A binder for this site on the DUF4174 domain-containing protein from Cyclobacterium had to deal with mixed chemistry. Tryptophan, proline and methionine offered nonpolar surface, but they lay among arginines, a lysine, a glutamine and an aspartate, so covering the greasy patch also meant accommodating its charged and polar border. Every structure and binding outcome here came from computation, and none was measured.

Target sequence: MFYLLTLLSLSLMINDPDPTTLKELQWKNRILLIFPGEQTKKLPELAWAEDLEEKLADRDLIYFTLGDSLSGNSDFTFSESYRHTLRKKYAPGCNMGCYVLIGKDGGAKLKKEQARVNWAELFATIDAMPMRIREMKRSENGTRR

Starting binder, a 63-residue minibinder: NNFSGFPAEEYFTDQELIMMYLMGKGEAKLAEEAEKYGMTEEEFAAFLDFFEQFKEYMDKLLQ

This is the structural model for those sequences.
């Protein structure tokens, strides 16, 4: 019994994923942070777009919804304390729900307070970025270096 | 160097650039330098363009 309990504890510790940070994702991914409104308590809706998953992957774009629970299009997680830090930094005064686009350099590129994520606007914003222009000029099938 | 207008001397010595070339550093490894120096996306894109030209120069030099 003692040996079995010890093995179970070690297994649980080994299998727990380590949380990440925006710094660890820098130069690897573009990031969309999605926050509930302080007044409405509602996240902006993830509106449907044709081939959305492919278009996100082509741009190295991962998103995180930072509501009562964390969700997104990747296996990355943020700790509860880090999620609180992100909300304070990126969503001050967000009454109706908002989202923030973070470029590969870690800089905030676009912030919108809207009930619905505008994917077309986000993709147009990304496609004008210097690193994205370089990626598209390679004329590759979405291959990354 | 007269490659892209990127101010390489503000970031790297010639020896560092040569070592990056000899090690065959790709974009992912060069991004570690961008993070270290706090480059913007504009600066890193310019660095990558510069380094491509530097590699071409080094390739010709070592033929």

The starting design used its second and third helices. Binder A31, A34 and F44 lay against target W27, while binder E41, E42, A45 and L48 covered target P130 and M131. Binder E27 formed a salt bridge with target R138, and binder D49 and E52 did so with target R134. Each round edited the parent sequence, meaning the best design up to that point.

## Round 1

With E27->L, A31->S and E41->K, predicted binding was sharply reduced, and the binder could not be placed reliably. In helix 2, leucine removed the charge that had paired with target R138, and serine put a hydroxyl against target W27. In helix 3, lysine replaced an acid that had hydrogen-bonded to the backbone of target M131. Any of these could have contributed.

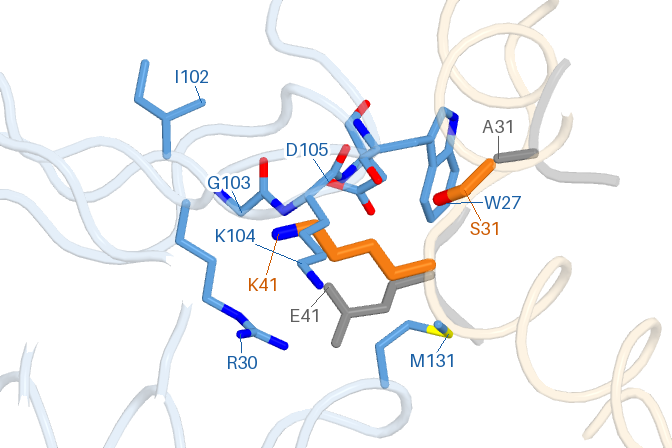
E41->K and A31->S, laid onto the earlier pose near target W27, D105 and M131, with old side chains gray, new ones orange and target residues blue. These views use one predicted model apiece and draw its polar contacts as dashes; the description keeps to bonds found in a majority of the models.

## Round 2

The variant carrying E41->D, F51->M and E52->D, all in helix 3, scored above the start and became the parent sequence. Binder D41 kept the hydrogen bonds to target D105 and the M131 backbone, but no longer crowded D105 with a like charge or touched P130. Binder D52 still paired with target R134, and position 51 had no consistent contact before or after. Elsewhere, binder E35 gained a salt bridge to target K23, and binder A45 reached target M131. Less repulsion at 41 was a plausible reason for the gain, though that edit was not tested alone.

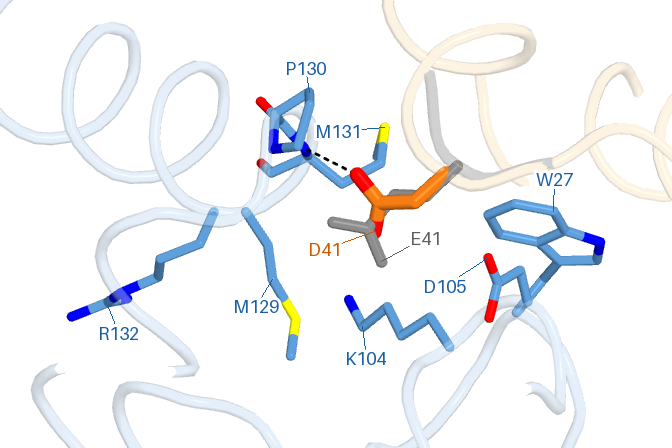
E41->D beside target W27, D105, P130 and M131.

## Round 3

Predicted affinity fell steeply after E27->D, E35->Y and D52->P, leaving no trustworthy model of the complex. The original binder residues had formed salt bridges with target R138, K23 and R134, respectively. Aspartate shortened the reach at 27, the other edits removed charge, and proline may also have disrupted helix 3.

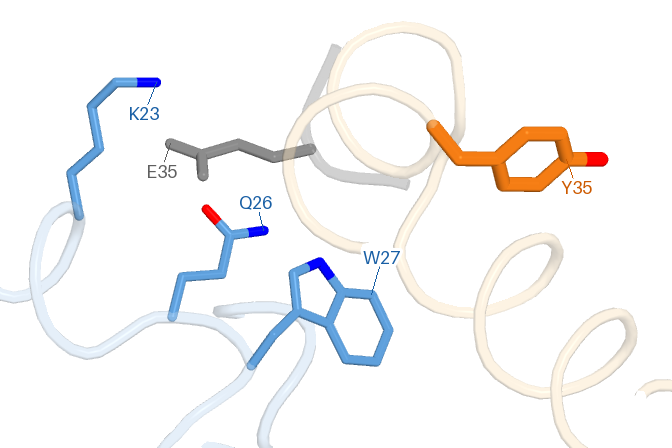
E35->Y, laid onto the earlier pose near target K23, Q26 and W27.

## Round 4

Together, E35->D, E42->K and F44->V were computed to be highly unfavorable, and the binding arrangement became uncertain. Binder F44 had spanned target W27 and M131, a gap that valine was probably too small to fill. The set also shortened the acid paired with target K23 and reversed the charge next to target P130, so the cause was not isolated.

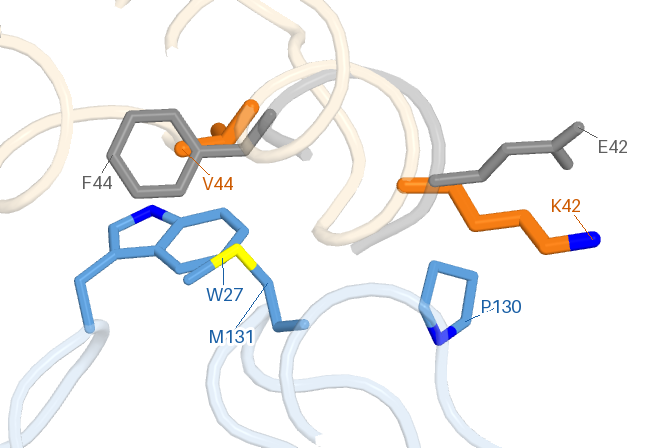
E42->K and F44->V, laid onto the earlier pose near target W27, P130 and M131.

## Round 5

A design with E27->R, A45->V and D49->N was expected to be a much weaker binder, with no dependable placement. Arginine put a positive charge where target R138 had found an acid, and asparagine neutralized a partner of target R134. Valine added a branched side chain where binder A45 had fitted against target P130 and M131, possibly crowding them.

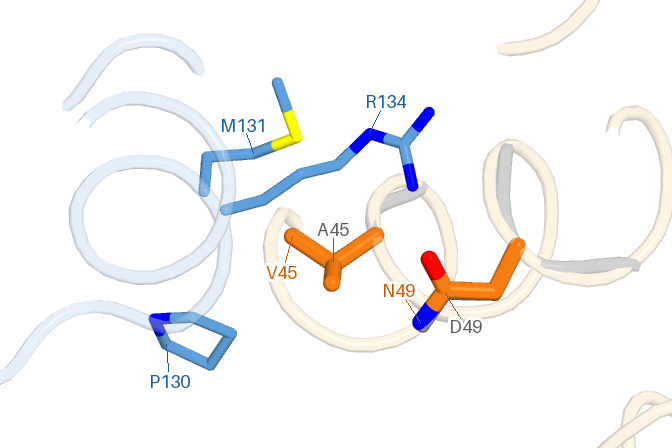
A45->V and D49->N, laid onto the earlier pose near target P130, M131 and R134.

## Round 6

E27->V, E35->K and D41->E gave a variant that scored below the parent sequence. Binder V27 lost touch with the target, although binder D52 picked up R138. Binder K35 traded the salt bridge with target K23 for a hydrogen bond to its backbone and contact with Q26 and W27. The longer E41 again brought its charge close to target D105, and binder A45 came away from target P130 and M131. This fitted a preference for aspartate at 41 without proving it.

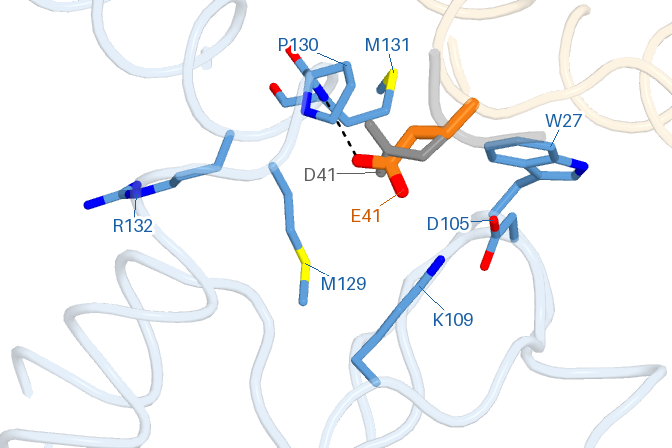
D41->E among target W27, D105, P130 and M131.

## Round 7

After E10->K, T13->S and E42->M, predicted binding was improved, and all three edits were carried forward. Binder loop positions 10 and 13 made no lasting target contact in either form. Binder M42 rested on target P130 as the glutamate had, and its nonpolar side chain may have suited the proline ring better. Target R138 also switched partners from binder E27 to D52. No single edit could be credited.

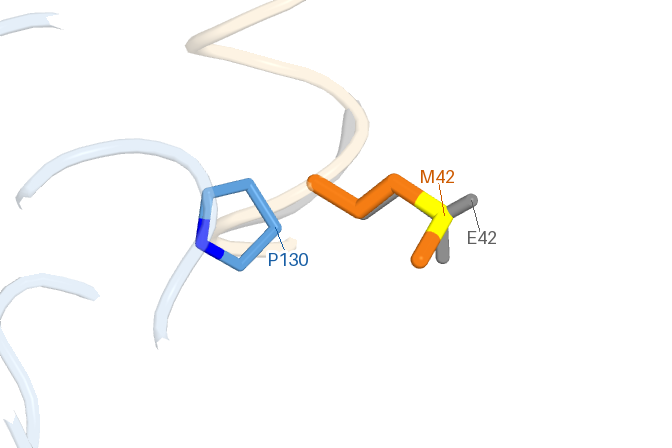
E42->M next to target P130.

## Round 8

The combination of E35->N, M39->D and M42->W scored far below the new parent sequence and yielded no credible complex. Binder E35 had been leaning on target K23, and asparagine had less reach. Loop residue M39 had only grazed target W27 and D105, but aspartate there risked repulsion from D105. Tryptophan may have been too bulky for the spot beside target P130.

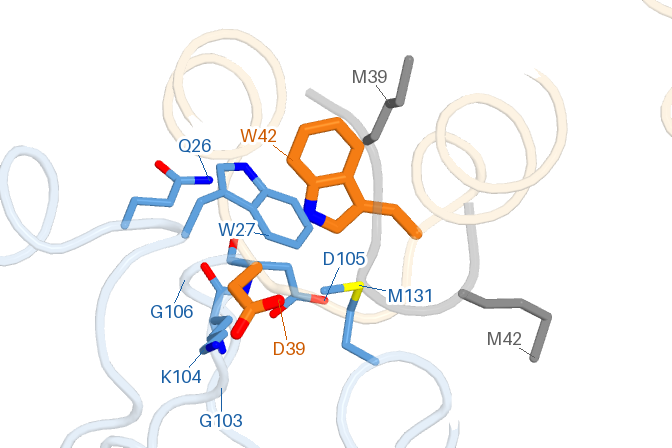
M39->D and M42->W, laid onto the earlier pose with target W27, D105 and M131 among the residues drawn.

## Round 9

On its own, D49->P was computed to be strongly unfavorable, and the binder's position was left unresolved. The edit removed a salt bridge to target R134 and put a residue with no backbone NH inside helix 3. The position was evidently sensitive, but lost charge and a distorted helix could not be told apart as causes.

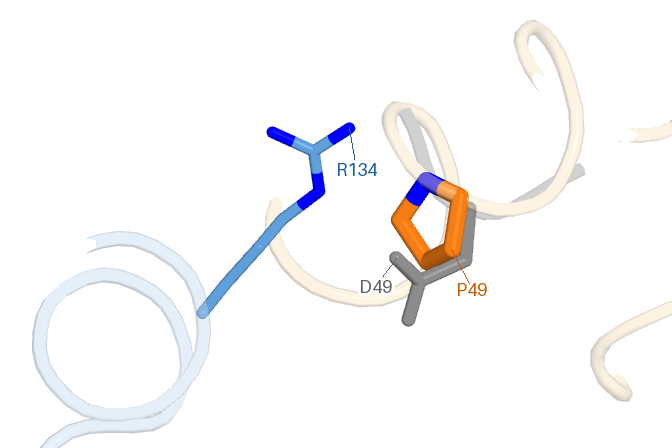
D49->P, laid onto the earlier pose near target R134.

## Round 10

With E27->K, A31->L and L48->F, predicted affinity fell a long way, and no reliable binding mode emerged. Binder E27, paired with target R134 in this model of the parent sequence, became a positive residue facing arginines. The other edits added bulk where binder A31 met target W27 and binder L48 met target M131 and R134. Repulsion and crowding were both plausible.

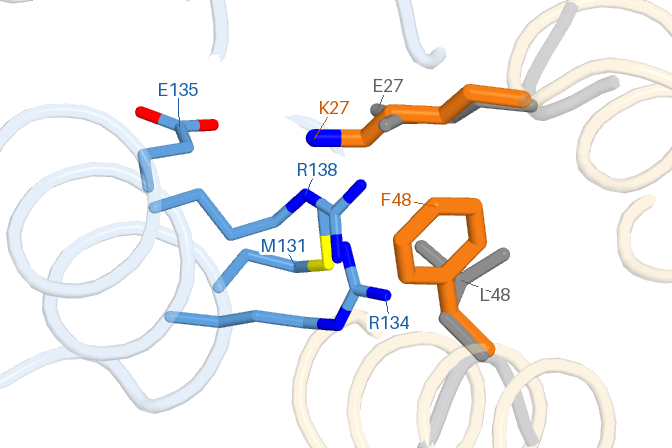
L48->F and E27->K, laid onto the earlier pose near target M131, R134, E135 and R138.

## Round 11

Predicted binding was greatly reduced by T40->S, A45->S and L48->A, and the model of the complex was doubtful. Binder T40, in the loop, had been only marginally in contact with target W27 and D105. The helix 3 edits looked more consequential, since serine brought a polar group to target P130 and M131, and alanine removed most of the side chain covering M131 and R134.

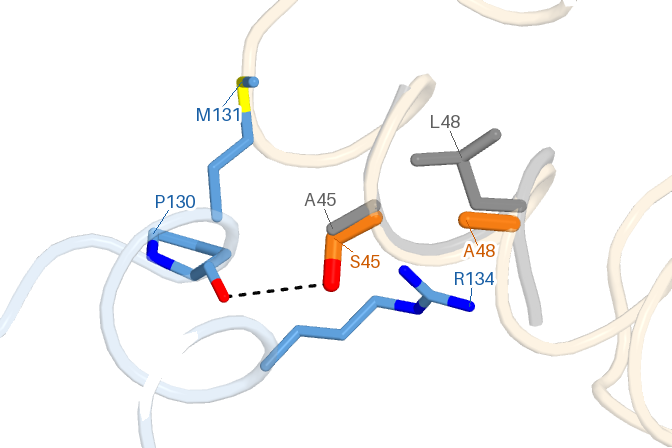
A45->S and L48->A with target P130, M131 and R134.

## Round 12

The single edit D41->N was expected to make a far weaker binder, and it left the docking uncertain. Asparagine is nearly the size of aspartate, so this chiefly tested charge and hydrogen bonding. Binder D41 had bonded to the backbone of target M131 near the start of a helix, where exposed NH groups tend to favor a carboxylate. A neutral amide probably served that role poorly, even though it could not repel target D105.

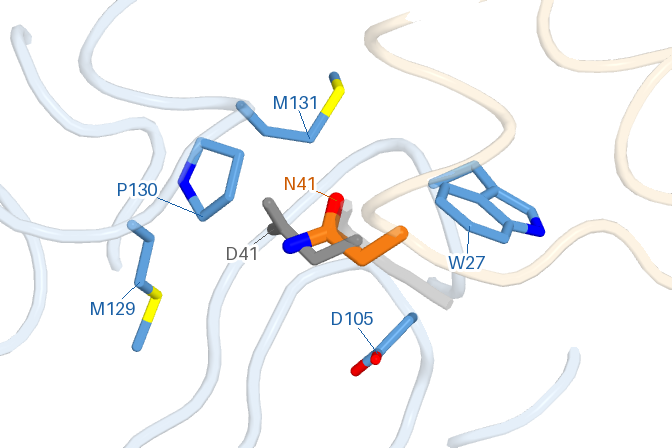
D41->N with target W27, D105, P130 and M131.

## Round 13

Predicted affinity rose with E35->Q alone, and this variant became the parent sequence. Binder E35, in helix 2, had by then been resting against target K23 without a salt bridge. Glutamine kept that contact and added hydrogen bonds to the K23 backbone and to target Q26. The likely advantage was an amide of the same length that could donate hydrogen bonds as well as accept them.

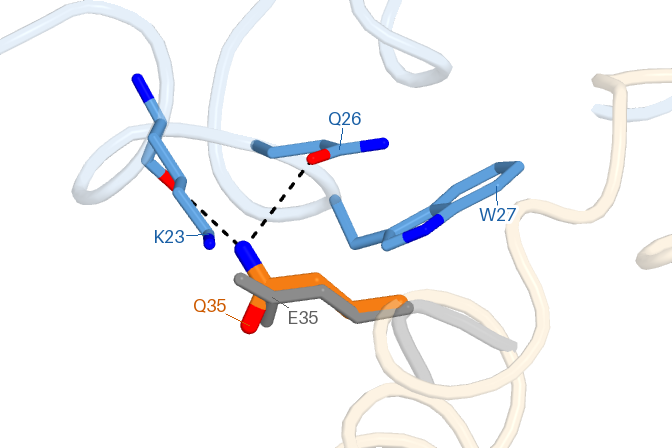
E35->Q beside target K23, Q26 and W27.

## Round 14

A variant with Q35->W, D41->K and D52->K scored far below the parent sequence and had no convincing placement. Tryptophan replaced the amide that had bonded to target K23 and Q26. The lysines reversed the charges facing the target M131 backbone and R134, so several polar interactions were put at risk together.

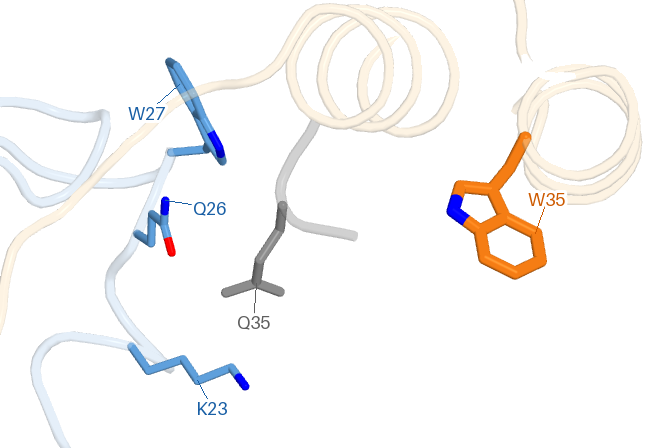
Q35->W, laid onto the earlier pose near target K23, Q26 and W27.

## Round 15

A34->L, M42->V and F44->L were computed to be very unfavorable as a set, with the complex poorly defined. All three stayed nonpolar, which pointed to shape. Leucine enlarged binder position 34 against target W27, valine shortened position 42 at target P130, and position 44 lost its aromatic ring between target W27 and M131.

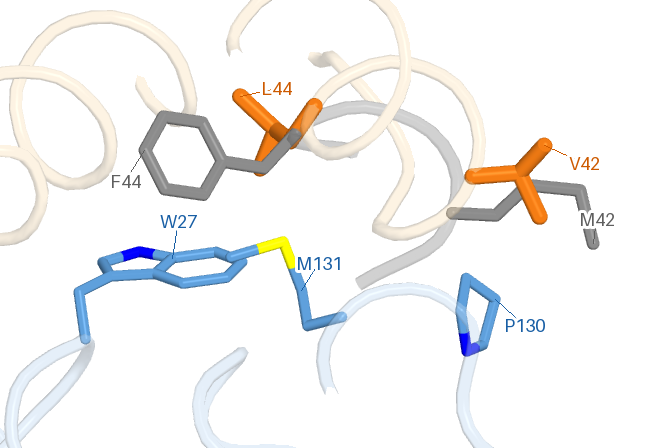
F44->L and M42->V with target W27, P130 and M131.

## Round 16

With M39->Y as the only edit, predicted binding was heavily reduced. Both side chains merely brushed target W27 and D105, so the contacts did not explain the result. The ring may have disturbed the binder loop between helices 2 and 3, but that remained a guess.

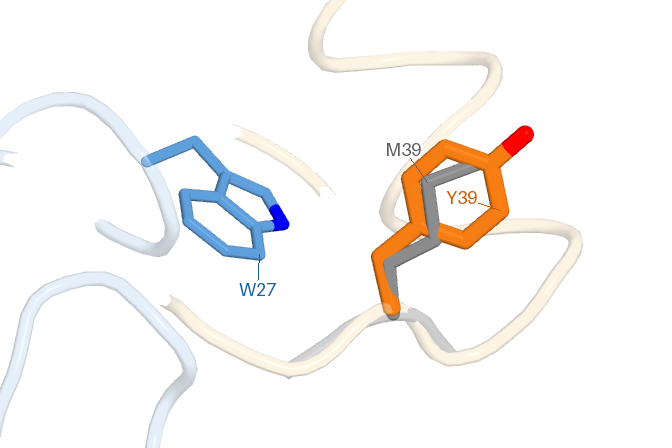
M39->Y near target W27.

## Round 17

The design bearing E27->I, A31->P and D49->E was expected to be a much weaker binder and could not be docked with confidence. Isoleucine removed the acid that was again paired with target R138, and proline threatened helix 2 where it met target W27. Glutamate kept the charge facing target R134 but lengthened its reach, an effect that could not be judged separately.

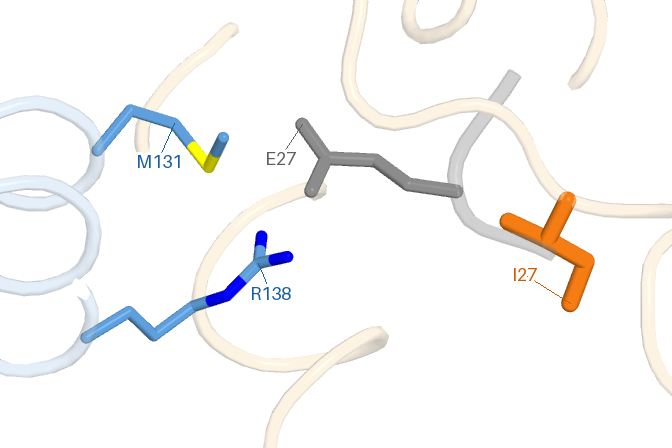
E27->I, laid onto the earlier pose near target M131 and R138.

## Round 18

Under A31->L, Q35->K and L48->N, predicted affinity fell sharply, and the binder shifted on the target. Binder L31 still touched target W27, but K35 now lay against W27 too, without the hydrogen bonds to K23 and Q26. Binder N48 kept contact with target R134 while losing M131, and binder M42 left target P130. Weaker coverage of the nonpolar patch and lost hydrogen bonds probably both mattered.

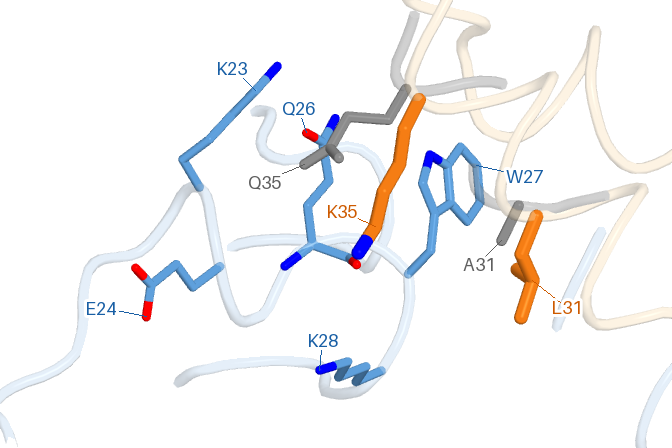
Q35->K and A31->L near target K23, Q26, W27 and K28.

## Round 19

E27->D, D41->N and F44->Y together scored far below the parent sequence, with the binder displaced. Binder D27 kept the bridge to target R138 but came close to the like charge of E135. Binder Y44 still met target W27 and M131. Binder N41 lost its bond to the M131 backbone and bonded instead to target Q26, W27 and the D105 backbone, consistent with the explanation in round 12.

Binder M42 left target P130, and binder Q35 exchanged its earlier contacts for bonds to the backbone of target E24 and Q26. Neither these nor a new salt bridge from binder E32 to target K28 made up the difference.

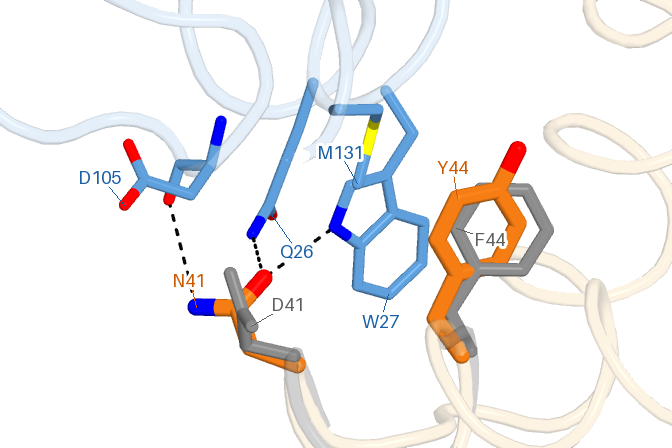
D41->N and F44->Y near target Q26, W27, D105 and M131, with the old binder laid onto the new pose.

## What this target wants

The best design came from round 13 and carried E10->K, T13->S, E35->Q, E41->D, E42->M, F51->M and E52->D. It scored far above the start, with a confidently predicted interface.

Final binder: NNFSGFPAEKYFSDQELIMMYLMGKGEAKLAEEAQKYGMTDMEFAAFLDFMDQFKEYMDKLLQ

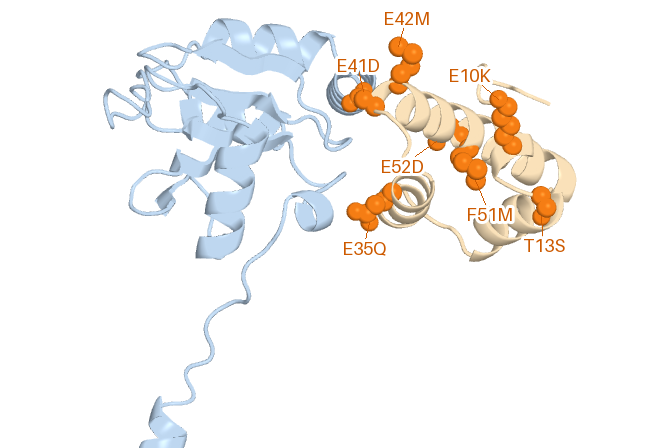
The whole final complex, with the target pale blue, the binder pale orange and side chains that differ from the start as orange spheres.

The predictions favored a closely fitted nonpolar center: small binder A31 and A34 against target W27, F44 between W27 and M131, M42 and A45 at P130, and L48 over M131 and R134. Around it, they favored acids at binder 27, 49 and 52 facing target R138 and R134. Most of these positions were only edited in combination, so their individual requirements were less certain.

The clearest preferences came from single edits. At binder 41, next to the target M131 backbone, the predictions favored aspartate over asparagine. At binder 35, they favored glutamine over glutamate, with its amide bonding to target K23 and Q26. They argued against proline at 49 and tyrosine at 39. More tentatively, they disfavored other prolines in the contact helices, positive charges facing the target arginines, and changes in size or polarity at binder 31, 34, 44, 45 and 48.